Our target is a bacterial DUF370 domain-containing protein, with this sequence: MPRLVHVGLRNYIPAERVLSCESAGQAWVQRLVRAARRGETGATVLDLTAGRRTRGVLFLDTGHIALVALSPQTIGSRLTAARR

Our starting binder is a nanobody, numbered straight along its chain: QVQLVESGGGLVQAGGSLRLSCAASGFTSSILFMAWFRRAPGKEREFVAAIEVSDDSTYYADSVKGRFTISRDHAKNTVSLQMNSLRPEDTAVYYCAAILLVPTASGRTLVRFYWGQGTRVTVSA

The two are predicted to dock like this:
């Protein structure tokens, strides 16, 4: 059974799809998200924040970059628990 | 096939300097960023510095700005981290990372992270 991780609001992602979770406050992350929004990468941005402040950025094995309103610390803890 | 090999770690006194190097090999896809991350004992991995391969733009964590410099040697496909004015809180295992665009069979492009095995840096008071 895939273990789902709650990533805020009504969004759940299978834990195995998450390749990395990074803080949205990091400038290199912001640069990469901006490039993806401009079509420069071929990856697709999924905004899962519902207009709230983006705190975490999830890089998925599906080619999606998910923006979330939960902190990367919170998501990292949930990923660790889901992978046990 | 894909390898990142870090070197240059060691023991140094506070105020000292170290230079880390990372050799990247076996990559067949475009690298977007070469980066350094670190993990201190009992802490989560944190970002240190990155260099954007297309134009050599550099990015630093606030805690290392002005003390650390990331650079790359295009001919050798290596990335280096010059660490000056080292402090005990810089003690960590330092990991080289490559962030790539990888095409998939489905036609979508994946952002993939590759990690080195790490090199230990210890800064004594």
């Amino acid at each position: 059974m895939p273990r789902l991780v709650h990533v805020g609001l009504r969004n759940y992602i299978p834990a195995e799809r998450v390749l990395s979770c990074e803080s949205a406050g990091q400038a290199w992350v912001q640069r990469l998200v901006r490039a993806a929004r401009r079509g420069e990468t071929g990856a697709t941005v999924l905004d899962l924040t519902a207009g709230r402040r983006t705190r975490g950025v999830l890089f998925l094995d599906t080619g999606h970059i998910a923006l979330v309103a939960l902190s990367p610390q919170t998501i990292g803890s949930r990923l660790t628990a889901a992978r046990r | 096939q894909v390898q990142l090999v870090e070197s240059g770690g060691g023991l140094v006194q506070a105020g000292g300097s170290l230079r880390l190097s990372c050799a990247a090999s076996g990559f067949t896809s475009s690298i977007l960023f070469m980066a350094w991350f670190r993990r201190a004992p009992g802490k989560e991995r944190e970002f240190v510095a990155a260099i954007e391969v297309s134009d050599d733009s550099t990015y630093y964590a606030d805690s290392v700005k002005g003390r650390f410099t990331i650079s790359r040697d295009h001919a050798k496909n290596t990335v280096s981290l010059q660490m000056n004015s080292l402090r005990p809180e810089d003690t960590a295992v330092y990991y080289c990372a490559a962030i790539l665009l990888v095409p998939t069979a489905s036609g979508r492009t994946l952002v993939r992270f590759y990690w080195g095995q790490g090199t230990r840096v210890t800064v004594s008071a």

All the structures and binding effects here come from computation rather than experiment.

The first mutant is Ala50→Ser/Val111→Ile. Ala50, in CDR2, has no stable target contact, while Val111, in CDR3, rests against target Leu32 and Phe59. The modelled interface deteriorates sharply, and no reliable pose emerges. Isoleucine may crowd a snug site, but either mutation could be responsible.

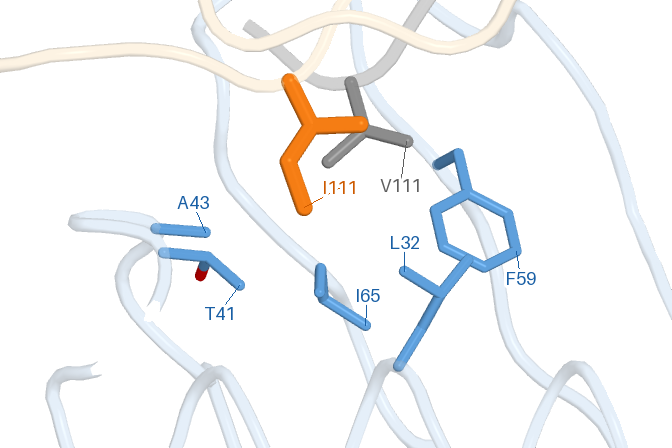
Val111→Ile, with the old side chain gray, the new one orange, and target residues, including Leu32, Phe59 and Ile65, blue. Throughout, dashed lines are the polar contacts of just the one model drawn; the text goes by what most predictions agree on, which may be fewer bonds.

Next comes Phe33→Ile, in CDR1, where the ring lies against target Trp28. The predicted effect is strongly negative. The binder can no longer be placed with confidence, perhaps because a branched side chain cannot match a flat ring against tryptophan.

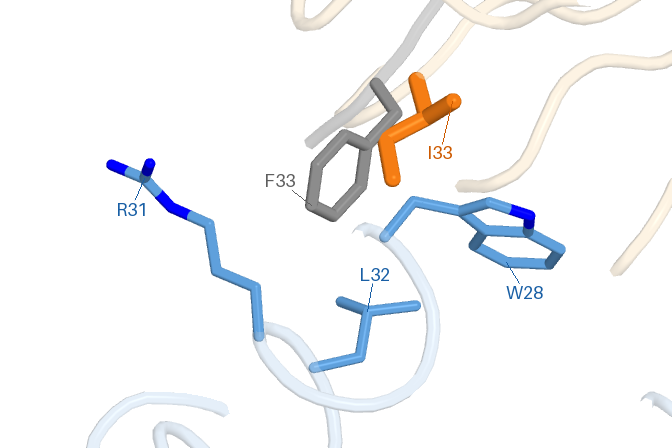
Phe33→Ile beside target Trp28, Arg31 and Leu32.

Asp56→Gly/Leu100→Ser changes a CDR2 and a CDR3 residue, neither in steady contact with the target. It is predicted to improve binding and becomes the parent, the design we build on and compare against. The new residues make no steady contact either, so contacts leave this gain unexplained.

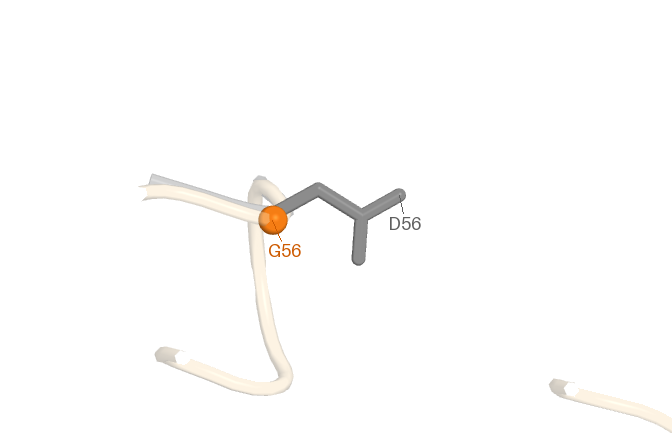
Asp56→Gly, with no target residue close enough to draw.

Ser29→Phe alters a CDR1 position with no lasting hold on the target. This mutant badly underperforms in silico, yielding no dependable pose. The bulky ring might disturb its own loop.

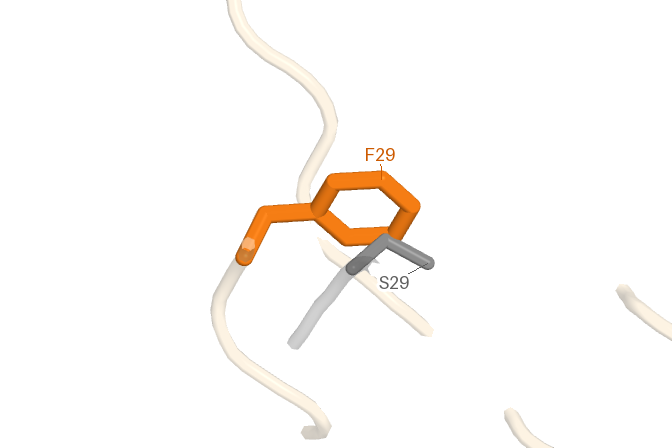
Ser29→Phe, with no target residue in range.

Now take Ser29→Phe/Leu32→Met. Ser29 has no steady partner, and the binder's Leu32, also in CDR1, only grazes the target's Leu32. The modelled interface improves, and both mutations enter the parent.

Phe29 finds no steady partner, but Met32 lies against target Arg31, Leu32 and Ala35. The binder repositions: its framework Glu44 reaches target Gly76 and Leu79, while its Arg45 gives up a salt bridge to target Glu22. Only Met32 distinguishes this mutant from the previous one, so it accounts for the rescue, plausibly by fitting its flexible chain along the helix. Whether Phe29 contributes is unknown.

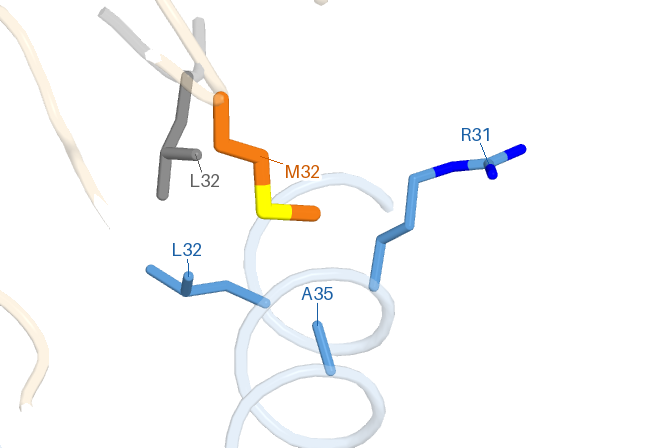
The binder's Leu32→Met beside target Arg31, Leu32 and Ala35.

Arg108→Gly removes a CDR3 side chain that, in this parent, just brushes target Ala43. The mutation is computed to be favorable and is kept. Gly108 only skims target Gly39, Thr41, Gly42 and Thr44, but binder Thr109 now meets target Ala36, and binder Leu110 meets target Thr44, although Met32 leaves target Ala35. A small, flexible residue probably lets its neighbors settle closer.

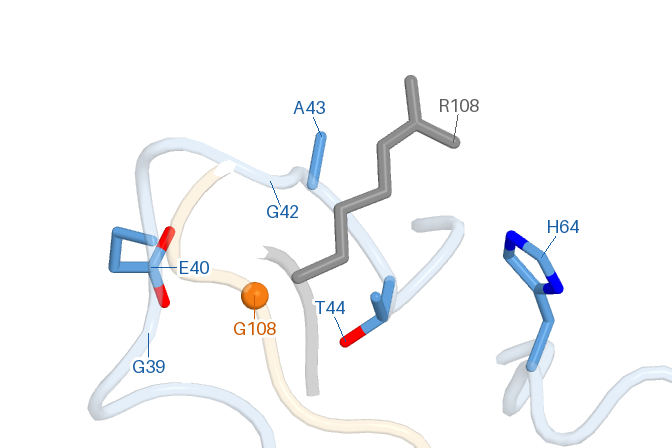
Arg108→Gly near target Gly39, Gly42, Ala43 and Thr44.

With Tyr59→Met, we replace a CDR2 ring that covers target Ala27, Trp28 and Arg31. This is predicted to impair binding severely. Methionine touches the same residues, but the pose moves and binder Glu44 loses target Gly76, Leu79 and the Thr80 backbone. The rigid ring may help orient the whole nanobody.

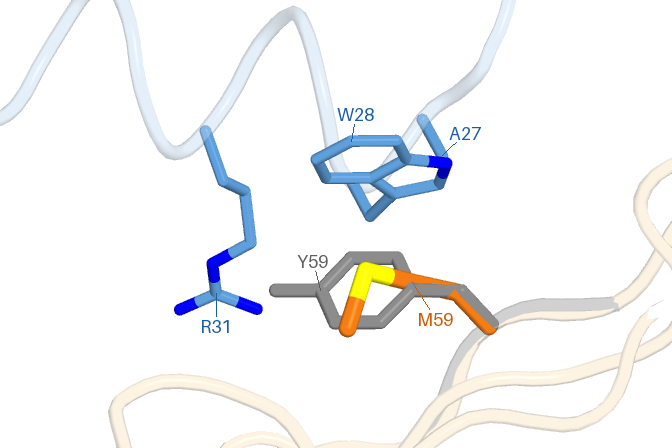
Tyr59→Met with target Ala27, Trp28 and Arg31, the parent overlaid on the mutant's pose.

Ile99→Arg/Phe113→Met takes us back to CDR3, where Ile99 contacts target Leu32, and Phe113 contacts target Leu19 and Phe59. The pair is computed to be highly unfavorable, with no trustworthy pose. Burying a charge against leucine is probably costly, though losing the ring could matter too.

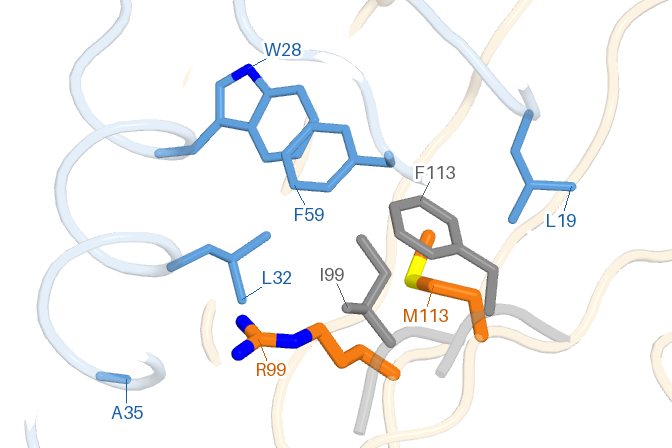
Ile99→Arg/Phe113→Met overlaid on the parent's pose, near target Leu19, Leu32 and Phe59.

In Tyr59→Phe/Leu101→Val, the tyrosine starts on target Ala27, Trp28 and Arg31, and the CDR3 leucine on target Ala35. The mutant underperforms the parent in silico. Both replacements keep those partners, but binder Phe33 loses target Leu32 and binder Leu110 loses target Thr44. Trimming these side chains may loosen the surrounding packing, though we cannot separate their effects.

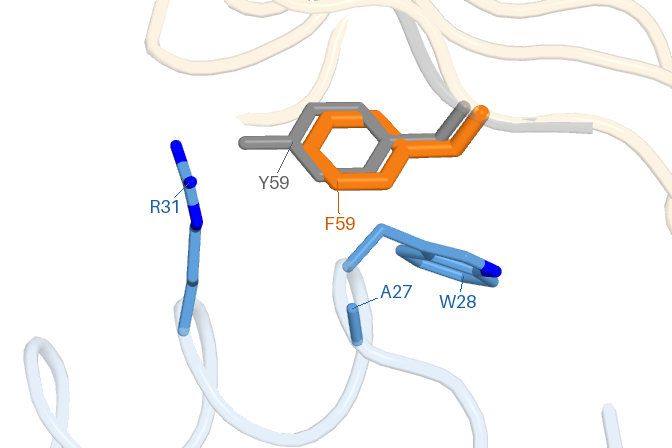
Tyr59→Phe against target Ala27, Trp28 and Arg31.

What about Leu110→Tyr? This CDR3 leucine nestles against target Thr44, Gly63 and His64. The predicted effect is negative. Tyrosine reaches target Leu19 and Asp61 instead, the binder shifts, and its Glu44 parts from target Gly76 and Leu79. The ring seems too large for the leucine's niche.

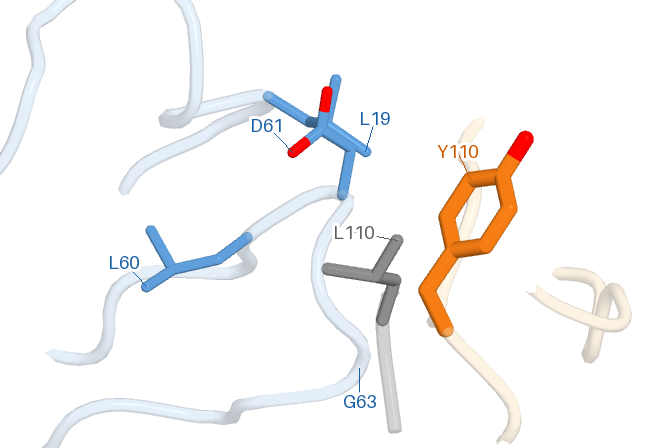
Leu110→Tyr near target Leu19, Asp61 and Gly63, the parent overlaid on the mutant's pose.

Phe33→Leu/Leu110→Ile changes the ring on target Trp28 and Leu32, and the leucine on target Thr44, Gly63 and His64. Here the modelled interface deteriorates greatly. In an altered pose, Leu33 retains only target Leu32, and Ile110 only target Gly63. Both remain hydrophobic, which suggests that shape matters at one or both sites.

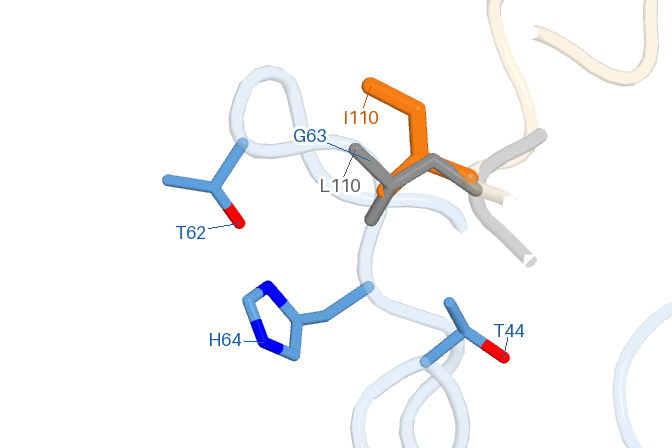
Leu110→Ile beside target Thr44, Thr62, Gly63 and His64.

Leu110→His again replaces the side chain facing target Thr44, Gly63 and His64. It is computed to be very unfavorable. Histidine hydrogen-bonds to the backbone of target Thr62 but keeps only Gly63 of the old partners. The polar bond apparently cannot repay the lost packing.

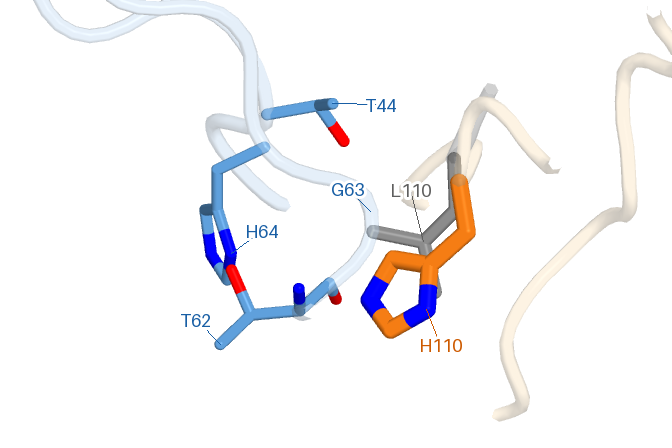
Leu110→His among target Thr44, Thr62, Gly63 and His64.

Phe33→Val shrinks the residue lying on target Trp28 and Leu32. In silico, it underperforms by a wide margin. Valine makes no stable contact, and framework Phe37 also loses target Trp28. As with isoleucine and leucine, the likely problem is the missing aromatic face.

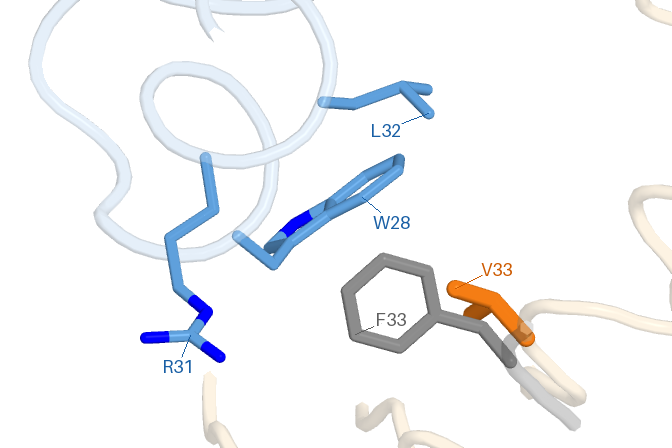
Phe33→Val with target Trp28, Arg31 and Leu32.

Consider Gly108→Tyr/Phe113→Leu. The glycine skims the target around Thr41, and the phenylalanine sits on target Leu19 and Phe59. The predicted effect is large and negative. Tyr108 only grazes the target and Leu113 keeps the ring's partners, but binder Thr109 and Leu110 lose the packing they gained with glycine. Bulk at 108 may push the loop away, although the smaller residue at 113 could share the blame.

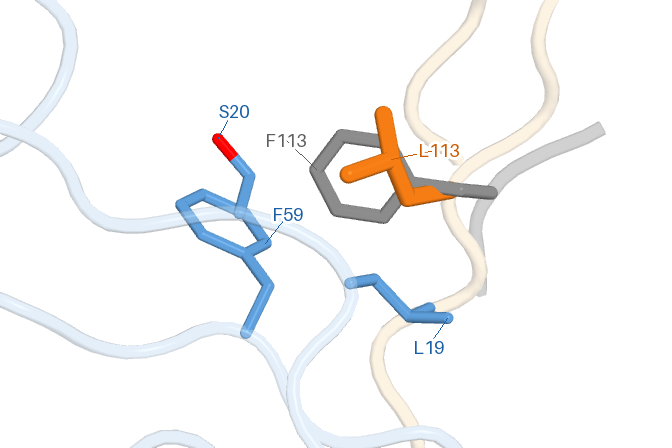
Phe113→Leu beside target Leu19, Ser20 and Phe59.

Tyr59→Ser/Leu110→Ile exchanges the ring over target Ala27, Trp28 and Arg31, together with the leucine on target Thr44, Gly63 and His64. The combination is predicted to impair binding greatly, and gives no reliable pose. Serine offers little packing surface, and isoleucine branches differently from leucine, so either could be at fault.

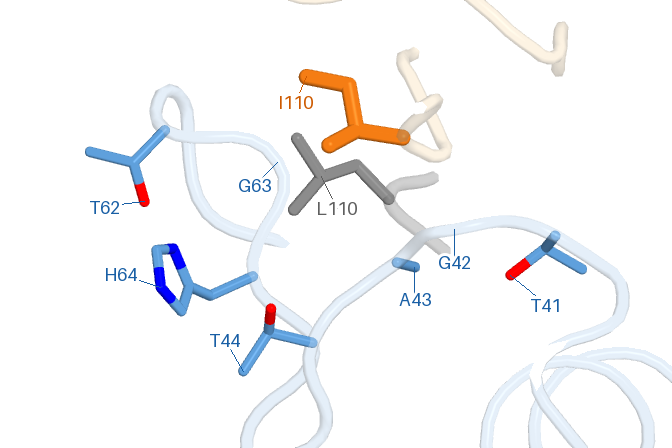
Leu110→Ile near target Thr41 through Thr44 and Thr62 through His64.

In Thr109→Phe/Phe113→Asn, the threonine touches target Ala36 and hydrogen-bonds through its backbone to target Thr44, while Phe113 rests on target Leu19 and Phe59. The modelled interface deteriorates drastically, leaving the binder's placement uncertain. A ring at 109 may crowd the loop, and polar asparagine probably suits the hydrophobic patch poorly.

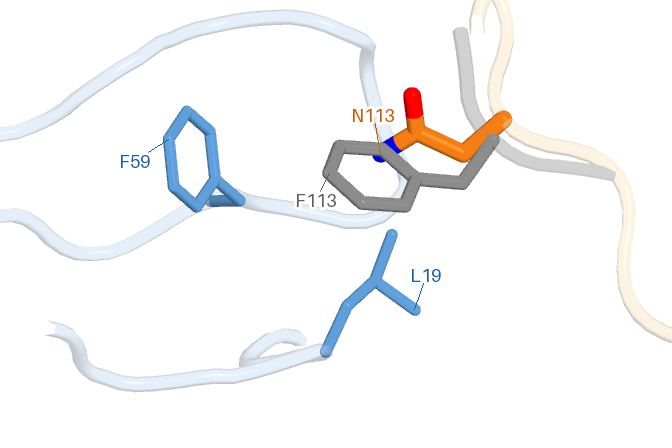
Phe113→Asn overlaid on the parent's pose, with target Leu19 and Phe59.

Glu52→Asp shortens the CDR2 side chain that forms a salt bridge with target Arg31. It is computed to be strongly unfavorable. The bridge survives, but the binder moves, and its Ile99, Leu101 and Thr109 come off target Leu32, Ala35 and Ala36, respectively. Holding the bridge with a shorter arm may pull CDR3 out of register.

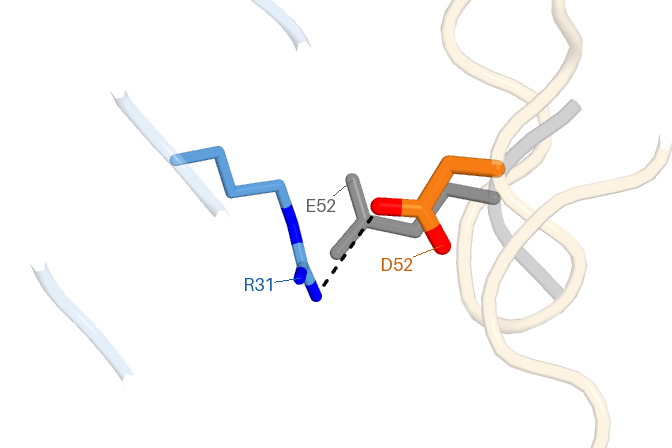
Glu52→Asp facing target Arg31.

The best design is therefore the parent carrying Ser29→Phe/Leu32→Met/Asp56→Gly/Leu100→Ser/Arg108→Gly, which far outperforms the start in silico and has a confidently predicted interface. Its sequence is: QVQLVESGGGLVQAGGSLRLSCAASGFTFSIMFMAWFRRAPGKEREFVAAIEVSDGSTYYADSVKGRFTISRDHAKNTVSLQMNSLRPEDTAVYYCAAISLVPTASGGTLVRFYWGQGTRVTVSA

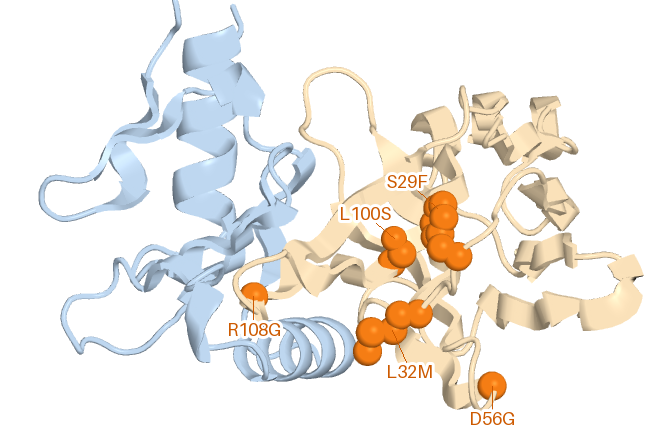
The whole final complex, with the target pale blue, the binder pale orange, and side chains that differ from the start as orange spheres.

So what does this target want? The predictions favor aromatic rings around its Trp28, supplied by binder Phe33, Phe37, Phe47 and Tyr59, and the full reach of binder Glu52 toward its Arg31. They favor hydrophobic cover for target Leu32 and Ala35, from binder Met32, Ile99, Leu101 and Val111, with binder Phe113 on target Leu19 and Phe59. In CDR3, they prefer glycine at 108 and leucine at 110, beside target Thr44, Gly63 and His64. Framework Glu44 adds hydrogen bonding to target Thr80 and a salt bridge to target Arg83, though no mutant tests it directly.

The predictions argue against trading the rings at binder positions 33 and 59 for aliphatic side chains, shortening the acid at 52, or putting a ring at 110. Less certainly, since those mutations came in pairs, they also discourage charge at 99 and smaller or polar residues at 113.